# Editing an antibody against a bacterial nucleotidyltransferase domain

The binder covers a helical surface of aromatic and basic side chains, bordered by a strand and loops that carry acidic ones. The surface belongs to a bacterial polymerase beta nucleotidyltransferase domain-containing protein, and the binder is an antibody Fv. All structures and binding changes here are a computational model's predictions, not observations.

Target sequence: MDKKEAIEKLRIYKKRLSQHMAFDKMVLFGSYARGTQREDSDVDVAIIVDEAPGDFFSTRPVLWKVRREVDDRIEPVLFETRHDESGFLSEIMRTGVLI

Starting design: VH: EVQLVESGGGLVQPGGSLRLSCAASGFTIGSYHMTWVRQAPGKGLEWVSYILSGSSYTYYADSVKGRFTISRDNSKNTLYLQMNSLRAEDTAVYYCARSSGYGDHGALKVWGQGTLVTVSS VL: DIQMTQSPSSLSASVGDRVTITCQASQDIFKGLNWYQQKPGKAPKLLIYDSTKLQTGVPSRFSGSGSGTDFTFTISSLQPEDIATYYCQQDMYPPQTFGQGTKVEIK

Here is the predicted structure of the unmutated complex.
């Protein structure tokens, strides 16, 4: 799968995920964002919210259930904008591809 | 430089109480999910409780629910486990552990050395 | 609660052997499976997270695979320093249950 196909699958994922939860942004990161992916690479995608509804563990399964409807290579990661002590979210926002 | 140090373990009688502390250094405790895991002598690991980053949301294993309370004090950068109505089966080494922040897995990446709690007559 | 069943409970192997440990979840946990190493008298150490991802600083002889309910942990060439007990853990649903552990010894 190339980057263009990954982005198309993520657009489908975004539409389906929005039927189950609210979120602010979806950003492709990792090897697909850099164009260095291999055939077996995961499609790393950040799901960005101001504050997760409910707790982290009640939200996380929703992300993974919805990915099965689209493509099992999608690797969703939930981020809250208030919790970026490592700077990882900031780097994703700087270098990633907005979906 | 990232470190967790547990303290407050000891010998206590059944029905007694004990408060465990977990001092964090090299990171801000309130920015991470924090977990207590225990291990009875010669036995496997047992998940006890967690507290989520940025909130007071908590969860407990059924075996300790209603008896144990997890909390944190961000001003002291310290996690606590208040253990009440202790039973012999609560005898274990208690570890505190840090997961990644909310944008990562529930995997436990940083562990303390553990503190022993012995509940015996 | 999700039951995590590890196999085998213990094993003995020679230095250089390929070692395989399996972990089965009682329900679908997707890739929410972690592997830990614990040496006697020490705290556990994270080796593998998200079923397949190697933690920073962990030797490449360690690997993981699987999704859903069936997971595998492999040491491609057993070394003397790999004597330990290994635990799987699911992190998808609280309580984040551990397997019972697999004790690995050198023959």
């Amino acid at each position: 799968m190339d980057k263009k196909e990954a982005i198309e699958k993520l657009r489908i994922y975004k539409k389906r995920l929005s039927q189950h939860m609210a979120f602010d942004k979806m950003v492709l990161f990792g090897s697909y964002a850099r164009g260095t992916q291999r055939e077996d690479s995961d499609v790393d995608v950040a799901i960005i919210v101001d504050e997760a509804p409910g707790d982290f563990f009640s939200t996380r399964p929703v992300l993974w259930k919805v990915r099965r409807e689209v493509d099992d290579r999608i690797e969703p990661v939930l981020f809250e904008t208030r919790h970026d002590e490592s700077g990882f979210l900031s780097e994703i926002m700087r270098t990633g591809v907005l979906i | 430089e990232v470190q967790l140090v547990e303290s407050g373990g000891g010998l206590v009688q059944p029905g007694g109480s004990l408060r465990l502390s977990c001092a964090a250094s090299g990171f801000t405790i309130g920015s991470y999910h924090m977990t207590w895991v225990r291990q009875a002598p010669g036995k496997g690991l047992e998940w006890v409780s967690y507290i989520l980053s940025g909130s007071s949301y908590t969860y407990y294993a059924d075996s300790v629910k209603g008896r144990f309370t997890i909390s944190r004090d961000n001003s002291k950068n310290t996690l606590y486990l208040q253990m009440n109505s202790l039973r012999a089966e609560d005898t274990a080494v208690y570890y505190c552990a840090r997961s990644s922040g909310y944008g990562d897995h529930g995997a436990l990446k940083v562990w303390g050395q553990g503190t022993l709690v012995t509940v015996s007559s | 609660d999700i039951q995590m069943t590890q196999s085998p409970s213990s094993l003995s192997a020679s230095v250089g052997d390929r070692v395989t440990i399996t972990c089965q979840a009682s329900q679908d946990i997707f890739k929410g499976l972690n592997w830990y190493q614990q040496k006697p008298g020490k705290a556990p150490k994270l080796l593998i997270y998200d079923s397949t991802k190697l933690q920073t600083g962990v030797p490449s002889r360690f690997s993981g695979s699987g999704s859903g309910t069936d997971f595998t942990f492999t040491i491609s060439s057993l070394q003397p320093e790999d004597i330990a007990t290994y635990y799987c853990q699911q992190d998808m649903y609280p309580p984040q249950t551990f397997g019972q552990g697999t004790k690995v010894e050198i023959k």

Numbering is sequential along each chain rather than by an antibody scheme. Binder residues are labelled heavy or light, and unlabelled residues are the target's.

At the start, the light chain lies against Phe57, Arg60, Pro61, Trp64, Lys65 and Arg68, and forms salt bridges with Asp42 and Glu75. The heavy chain meets Asp55, Phe56, Phe57 and Glu85. Each trial edits the running best, initially this design, and is compared with it.

## Trial 1: heavy Tyr102 to Lys, light Gly32 to Phe

Heavy Tyr102 has no steady contact, and light Gly32 grazes Arg60. The pair is predicted to be tolerated, with little change, and is not kept. The lysine meets His83 and the phenylalanine covers Arg60 and Trp64, but lost salt bridges to Asp42 and Arg60 may cancel the added packing.

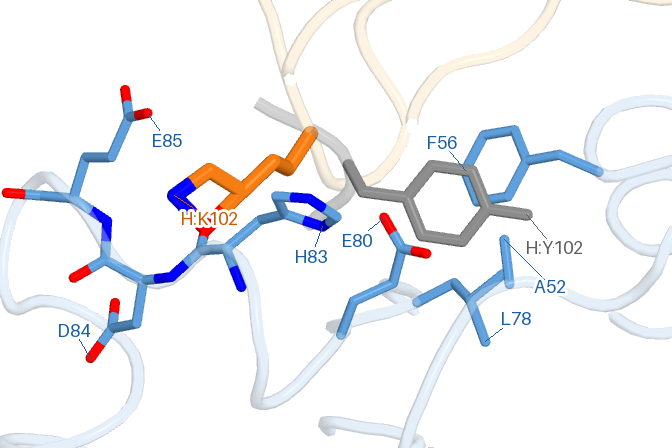
Heavy Tyr102 to Lys near Glu80, His83 and Asp84, with the old side chain gray, the new one orange and target residues blue. Here and below, any dashes link polar atoms that lie close in one sampled model; some don't hold up in repeat predictions, and the text doesn't count them.

## Trial 2: heavy Gly103 to Gln, heavy Asp104 to Thr, light Tyr93 to Asp

Both heavy residues lightly touch the strand around Val77 and Leu78, while light Tyr93 rests on Pro61. The variant comes out far behind in the prediction. The model cannot place it reliably, so contacts offer no explanation.

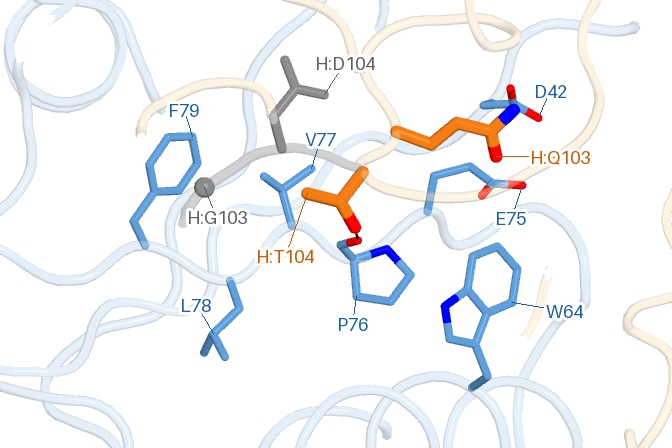
Heavy Gly103 to Gln and Asp104 to Thr beside Val77, Leu78 and Phe79.

## Trial 3: heavy Ser53 to Gln, light Phe30 to Leu, light Tyr93 to Glu

Heavy Ser53 brushes His83, light Phe30 lies against Trp64, Lys65 and Arg68, and light Tyr93 covers Pro61. This design is much less likely to bind, by the model. Its placement is uncertain, though removing two rings from the helical face is a plausible cost.

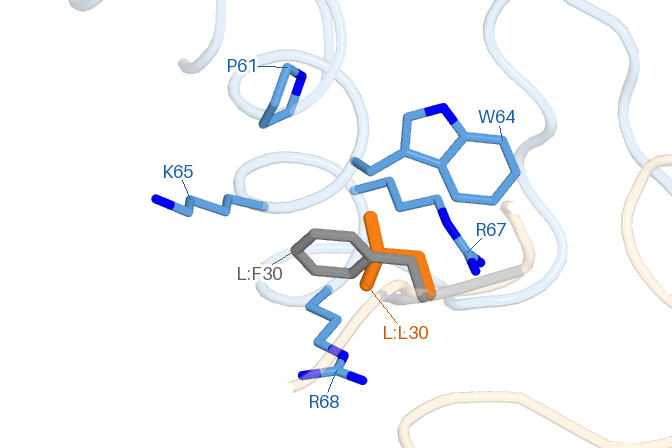
Light Phe30 to Leu, overlaid on the earlier pose, near Trp64, Lys65 and Arg68.

## Trial 4: heavy Tyr57 to Ile, light Tyr93 to Asp

The tyrosines touch Asp55 and Pro61, respectively. Replacing them is predicted to weaken binding. The isoleucine meets Gly54, while the aspartate only skims Phe57. Uncovering Pro61 may contribute, as may losing the bridge from light Lys31 to Asp42.

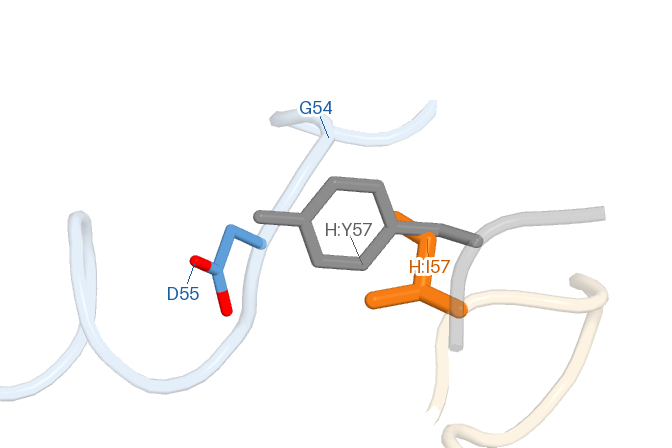
Heavy Tyr57 to Ile beside Gly54 and Asp55.

## Trial 5: heavy Thr28 to Leu, light Lys53 to Tyr

Heavy Thr28 hydrogen-bonds to Glu85, and light Lys53 sits loosely by Asp44 and Glu75. The variant is predicted to bind worse. No dependable structure emerges, but losing a hydroxyl and a positive charge near acidic residues could matter.

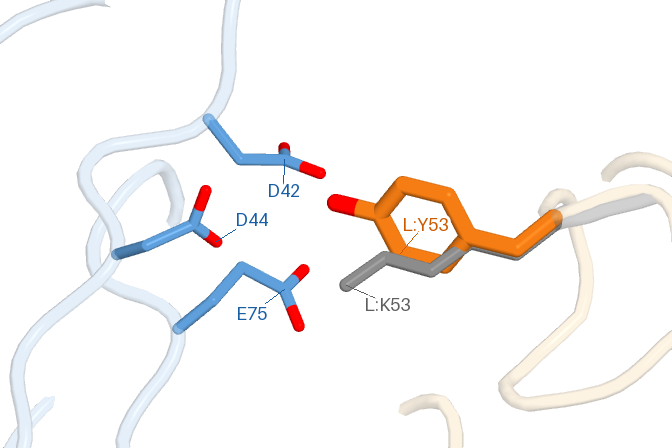
Light Lys53 to Tyr, overlaid on the earlier pose, near Asp42, Asp44 and Glu75.

## Trial 6: heavy Gly54 to Asn, heavy Gly103 to Ile

Heavy Gly54 grazes His83, and heavy Gly103 skims Val77, Leu78 and Phe79. The pair comes out ahead in the prediction and becomes the running best. The asparagine and heavy Tyr102 now meet His83, and the isoleucine nestles against Phe79 and Phe88. Covering those nonpolar rings probably helps, although neither edit is tested alone.

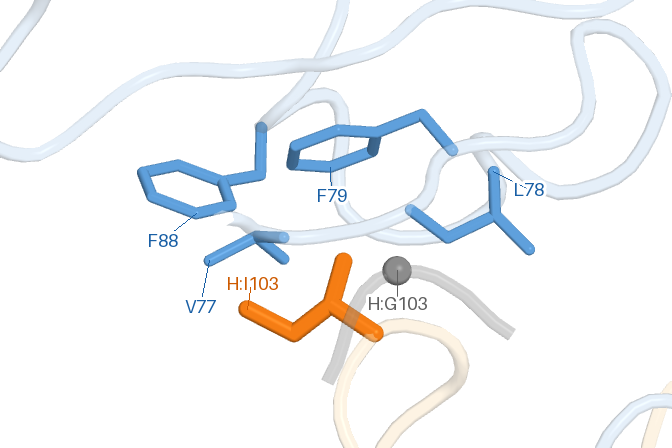
Heavy Gly103 to Ile near Val77, Leu78, Phe79 and Phe88.

## Trial 7: light Gly32 to Ser, light Asp91 to Asn

Light Gly32 brushes Arg60, which light Asp91 holds by a salt bridge and a backbone hydrogen bond. The edits are predicted to be damaging. The backbone bond survives and the serine adds a hydrogen bond to Arg60, but this apparently cannot replace the charge pairing.

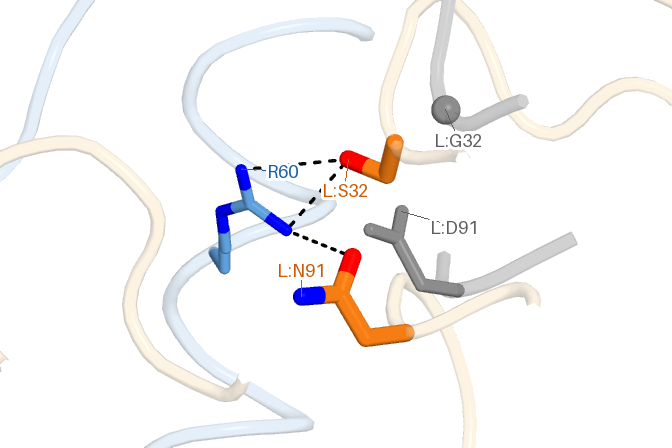
Light Gly32 to Ser and Asp91 to Asn around Arg60.

## Trial 8: heavy Asn54 to Gly, light Lys31 to Phe, light Gln96 to Met

Heavy Asn54 touches His83, light Lys31 bridges Asp42 and Glu75 while leaning on Trp64, and light Gln96 meets Phe57. By the model, the variant is less likely to bind. The methionine keeps Phe57 and the phenylalanine meets Trp64 and Arg67. The likely costs are the broken salt bridges and the glycine's looser contact with His83.

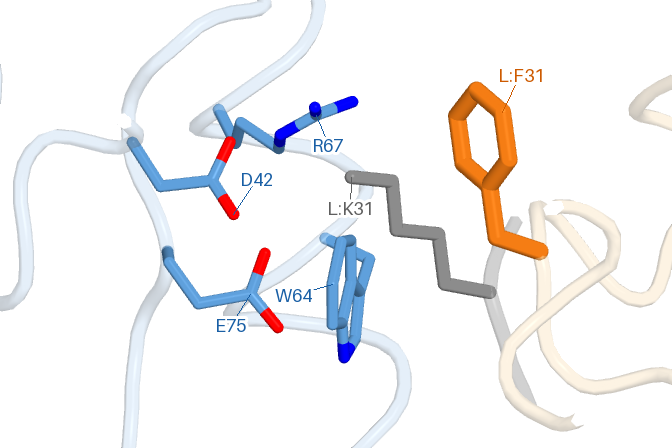
Light Lys31 to Phe among Asp42, Trp64, Arg67 and Glu75.

## Trial 9: heavy Ser53 to Ile, heavy Tyr102 to Glu, light Tyr93 to His

Heavy Ser53 grazes Glu80 and His83, heavy Tyr102 lies against Phe79, His83 and Asp84, and light Tyr93 covers Pro61. The variant comes out level in the prediction, so the running best stays. The isoleucine meets His83, and the glutamate hydrogen-bonds to Ser86 and the Glu85 backbone, perhaps offsetting lost packing. The histidine still covers Pro61, suggesting another ring can serve there.

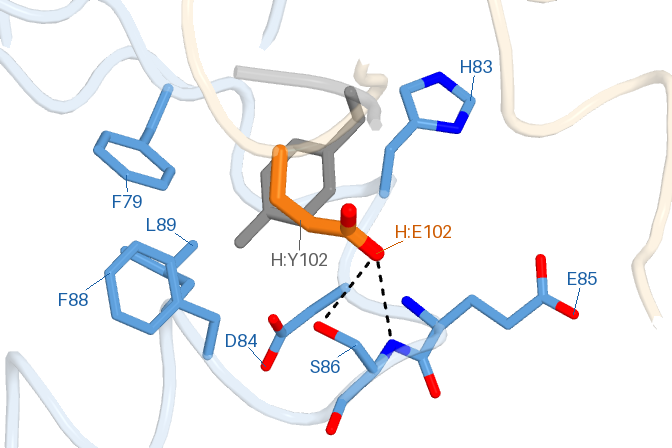
Heavy Tyr102 to Glu near Phe79, His83, Glu85 and Ser86.

## Trial 10: heavy Gly30 to Ser, heavy Leu52 to Asn, light Pro94 to Val

Heavy Gly30 has no steady partner, heavy Leu52 touches Asp55 and Phe56, and light Pro94 meets Phe57. The edits are predicted to strengthen binding and are carried forward. The serine only brushes His83, and the asparagine makes no lasting contact. The valine keeps Phe57, now joined by heavy Tyr59. Fuller coverage of that ring may help, but the contacts explain little.

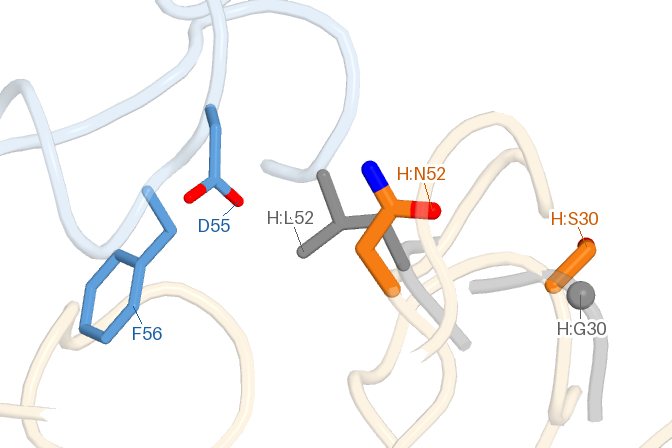
Heavy Gly30 to Ser and Leu52 to Asn, with Asp55 and Phe56.

## Trial 11: heavy Tyr102 to Asn, light Phe30 to Tyr, light Gln96 to Tyr

Heavy Tyr102 rests on Phe79, light Phe30 on Trp64, Lys65 and Arg68, and light Gln96 on Phe57. The combination comes out behind in the prediction. The asparagine hydrogen-bonds to the His83 backbone and light Tyr96 keeps Phe57. However, light Tyr30 loses Lys65 and heavy Tyr59 releases Asp55, which may outweigh the new bond.

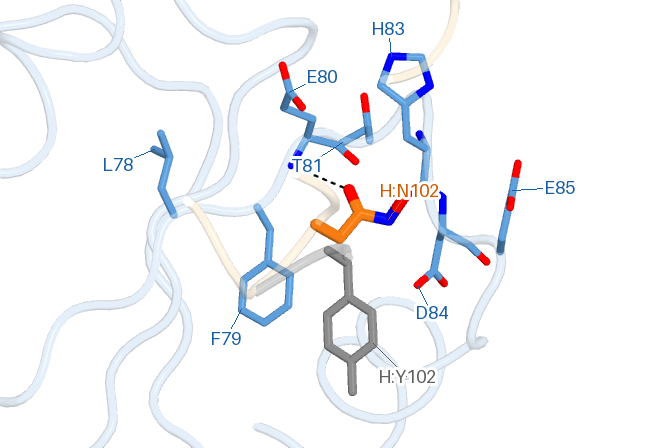
Heavy Tyr102 to Asn near Phe79, His83 and Asp84.

## Trial 12: heavy Tyr102 to Asn, heavy His105 to Tyr, heavy Gly106 to Leu

Within heavy CDR3, the tyrosine rests on Phe79, the histidine grazes Phe56 and Arg60, and the glycine skims Phe56. This design is predicted to bind better and becomes the running best. The asparagine hydrogen-bonds to Asp84 and the Glu80 backbone, the new tyrosine covers Val77, and the leucine meets Phe56 and Phe57. The loop seems to match polar with polar and nonpolar with nonpolar. The same asparagine appears in trial 11, so its companions evidently matter.

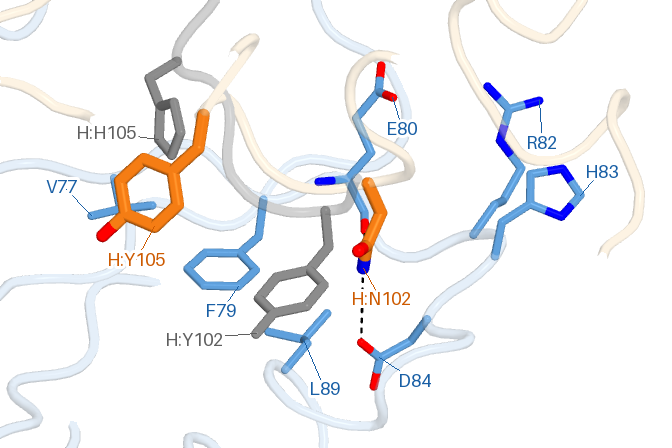
Heavy Tyr102 to Asn and His105 to Tyr near Val77, Glu80, His83 and Asp84.

## Trial 13: heavy Tyr32 to Phe, light Phe30 to Leu, light Gly32 to Leu

Heavy Tyr32 hydrogen-bonds to Glu85, light Phe30 spans Pro61, Trp64, Lys65 and Arg68, and light Gly32 brushes Arg60. The edits are predicted to weaken binding greatly. Without its hydroxyl, heavy Phe32 only grazes Glu85, and both leucines reach just Trp64. Losing the hydrogen bond and the ring's broad coverage probably hurts.

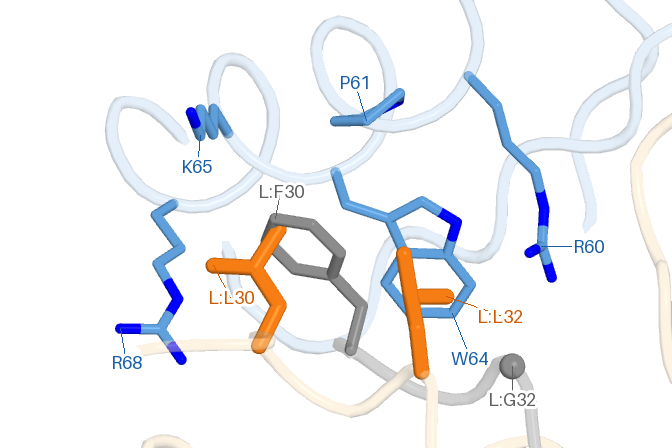
Light Phe30 to Leu and Gly32 to Leu near Arg60, Trp64, Lys65 and Arg68.

## Trial 14: heavy Gly101 to Leu, light Lys53 to Phe, light Tyr93 to Arg

Heavy Gly101 skims Phe56 and Glu80, light Lys53 grazes Glu75, and light Tyr93 covers Pro61. The prediction puts this variant far behind. The binder shifts, neither the leucine nor the phenylalanine finds firm contact, and the arginine lands near Lys65. Repulsion between those positive charges may contribute.

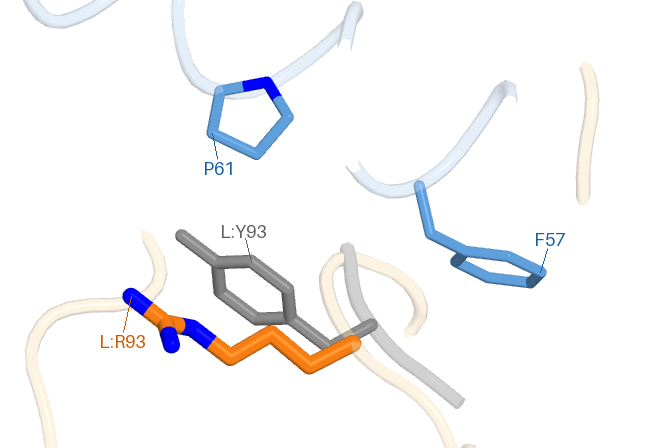
Light Tyr93 to Arg beside Phe57 and Pro61.

## Trial 15: heavy Tyr50 to Leu, heavy Ile103 to Tyr, light Met92 to Glu

Heavy Tyr50 touches Phe57, heavy Ile103 meets Phe79 and Phe88, and light Met92 lies across Arg60, Pro61 and Trp64. The set is predicted to be severely damaging. The leucine keeps Phe57, but the new tyrosine retains only Phe88, and heavy Tyr32 loses Glu85. The glutamate gains a bridge to Arg60, which seemingly cannot repay the lost packing.

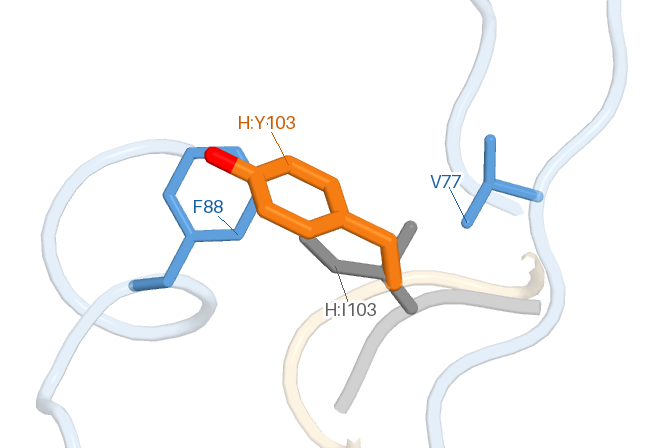
Heavy Ile103 to Tyr near Val77 and Phe88, with the old binder overlaid on the new pose.

## Trial 16: heavy Tyr50 to Leu, light Gly32 to His

Heavy Tyr50 rests on Phe57, and light Gly32 grazes Arg60. The model rates this pair less likely to bind. The leucine keeps Phe57, and the histidine hydrogen-bonds to Arg60 and Trp64. The cost may lie elsewhere, since heavy His33 loses Phe56 and heavy Asn102 loses its backbone pairing with Glu80.

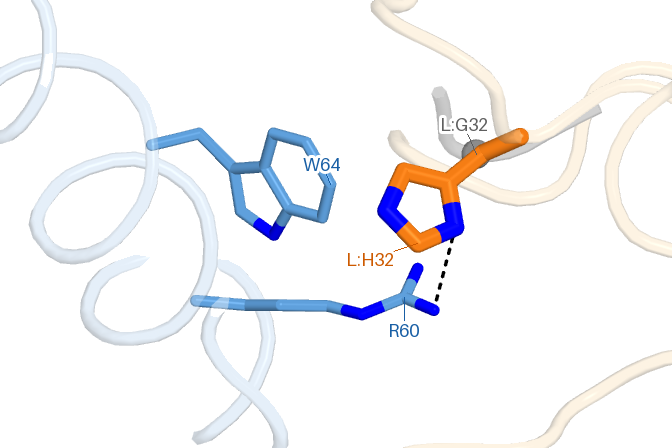
Light Gly32 to His beside Arg60 and Trp64.

## Trial 17: heavy His33 to Gly, light Asp91 to Ser, light Val94 to Gly

Heavy His33 touches Phe56, light Asp91 bridges Arg60, and light Val94 meets Phe57. The variant is predicted to bind far worse. The glycines largely abandon both rings, and the serine offers Arg60 only hydrogen bonds. Lost packing and lost charge pairing probably add up.

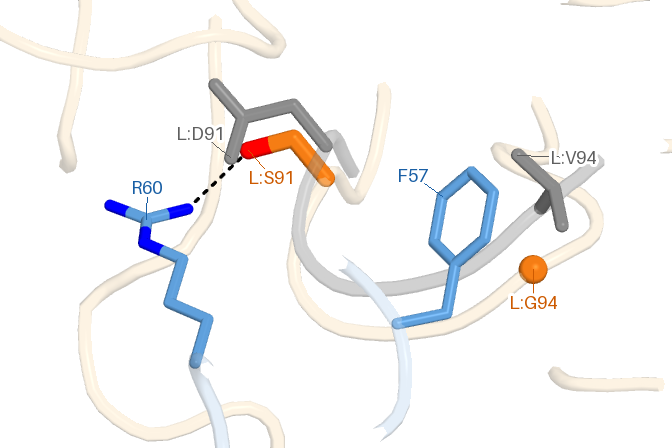
Light Asp91 to Ser and Val94 to Gly near Phe57 and Arg60.

## Trial 18: heavy Asn52 to Ser, heavy Asn102 to Arg, heavy Ile103 to Pro

Heavy Asn52 brushes Asp55, heavy Asn102 hydrogen-bonds to Glu80 and Asp84, and heavy Ile103 meets Phe79 and Phe88. The edits come out behind in the prediction. The serine has no steady contact, the arginine lies against Phe79 and Phe88, and the proline keeps only Phe88. Giving up the asparagine's hydrogen bonds is a likely cost.

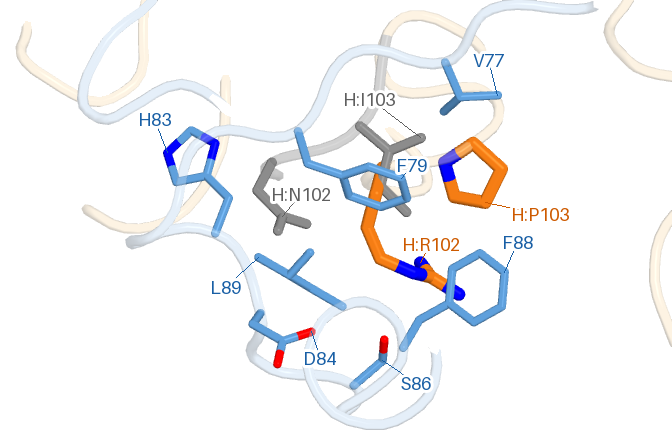
Heavy Asn102 to Arg and Ile103 to Pro near Phe79, Asp84 and Phe88, with the old binder overlaid on the new pose.

## The resulting design

The overall best is the design from trial 12. It carries heavy Ser30, Asn52, Asn54, Asn102, Ile103, Tyr105 and Leu106, plus light Val94. It comes out far ahead of the start in the prediction, with a confidently modelled interface.

Final design: VH: EVQLVESGGGLVQPGGSLRLSCAASGFTISSYHMTWVRQAPGKGLEWVSYINSNSSYTYYADSVKGRFTISRDNSKNTLYLQMNSLRAEDTAVYYCARSSGNIDYLALKVWGQGTLVTVSS VL: DIQMTQSPSSLSASVGDRVTITCQASQDIFKGLNWYQQKPGKAPKLLIYDSTKLQTGVPSRFSGSGSGTDFTFTISSLQPEDIATYYCQQDMYVPQTFGQGTKVEIK

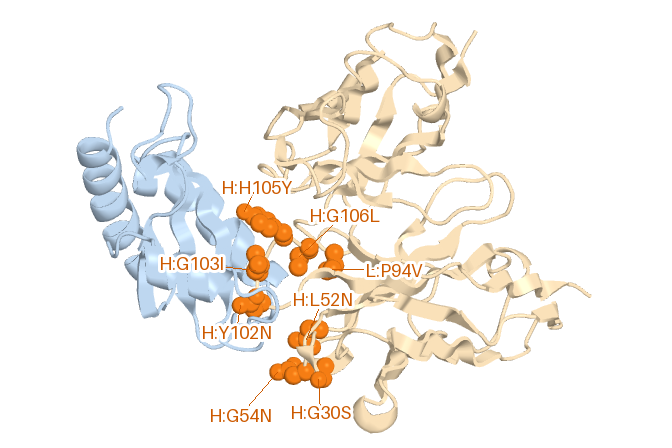
The whole final complex, with the target pale blue, the binder pale orange and side chains that differ from the start as orange spheres.

## What this target wants

Because edits come in groups, preferences at single positions are inferences. The predictions favor a heavy CDR3 with nonpolar or aromatic side chains on the target's nonpolar patches: heavy Ile103 on Phe79 and Phe88, heavy Tyr105 on Val77, and heavy Leu106 on Phe56 and Phe57. Heavy His33, heavy Tyr50 and light Val94 add coverage of the last two rings. Along the helical face, the model prefers light Phe30, light Met92 and a ring at light position 93 over Pro61.

Polar sites call for matched partners. Light Asp91 and heavy Asp104 pair with Arg60, light Asp28 with Arg68, and light Lys31 with Glu75. The hydroxyls of heavy Ser31 and heavy Tyr32 suit Glu85, while the amide of heavy Asn102 suits Asp84 and the Glu80 backbone.

The predictions disfavor designs that neutralize light Asp91, remove the positive charge of light Lys31, swap light Phe30 for leucine, or put a charged side chain at light position 92 or 93. No variant enlarging light Gly32 comes out ahead. A new contact appears worthwhile only when the existing packing and polar bonds are not sacrificed for it.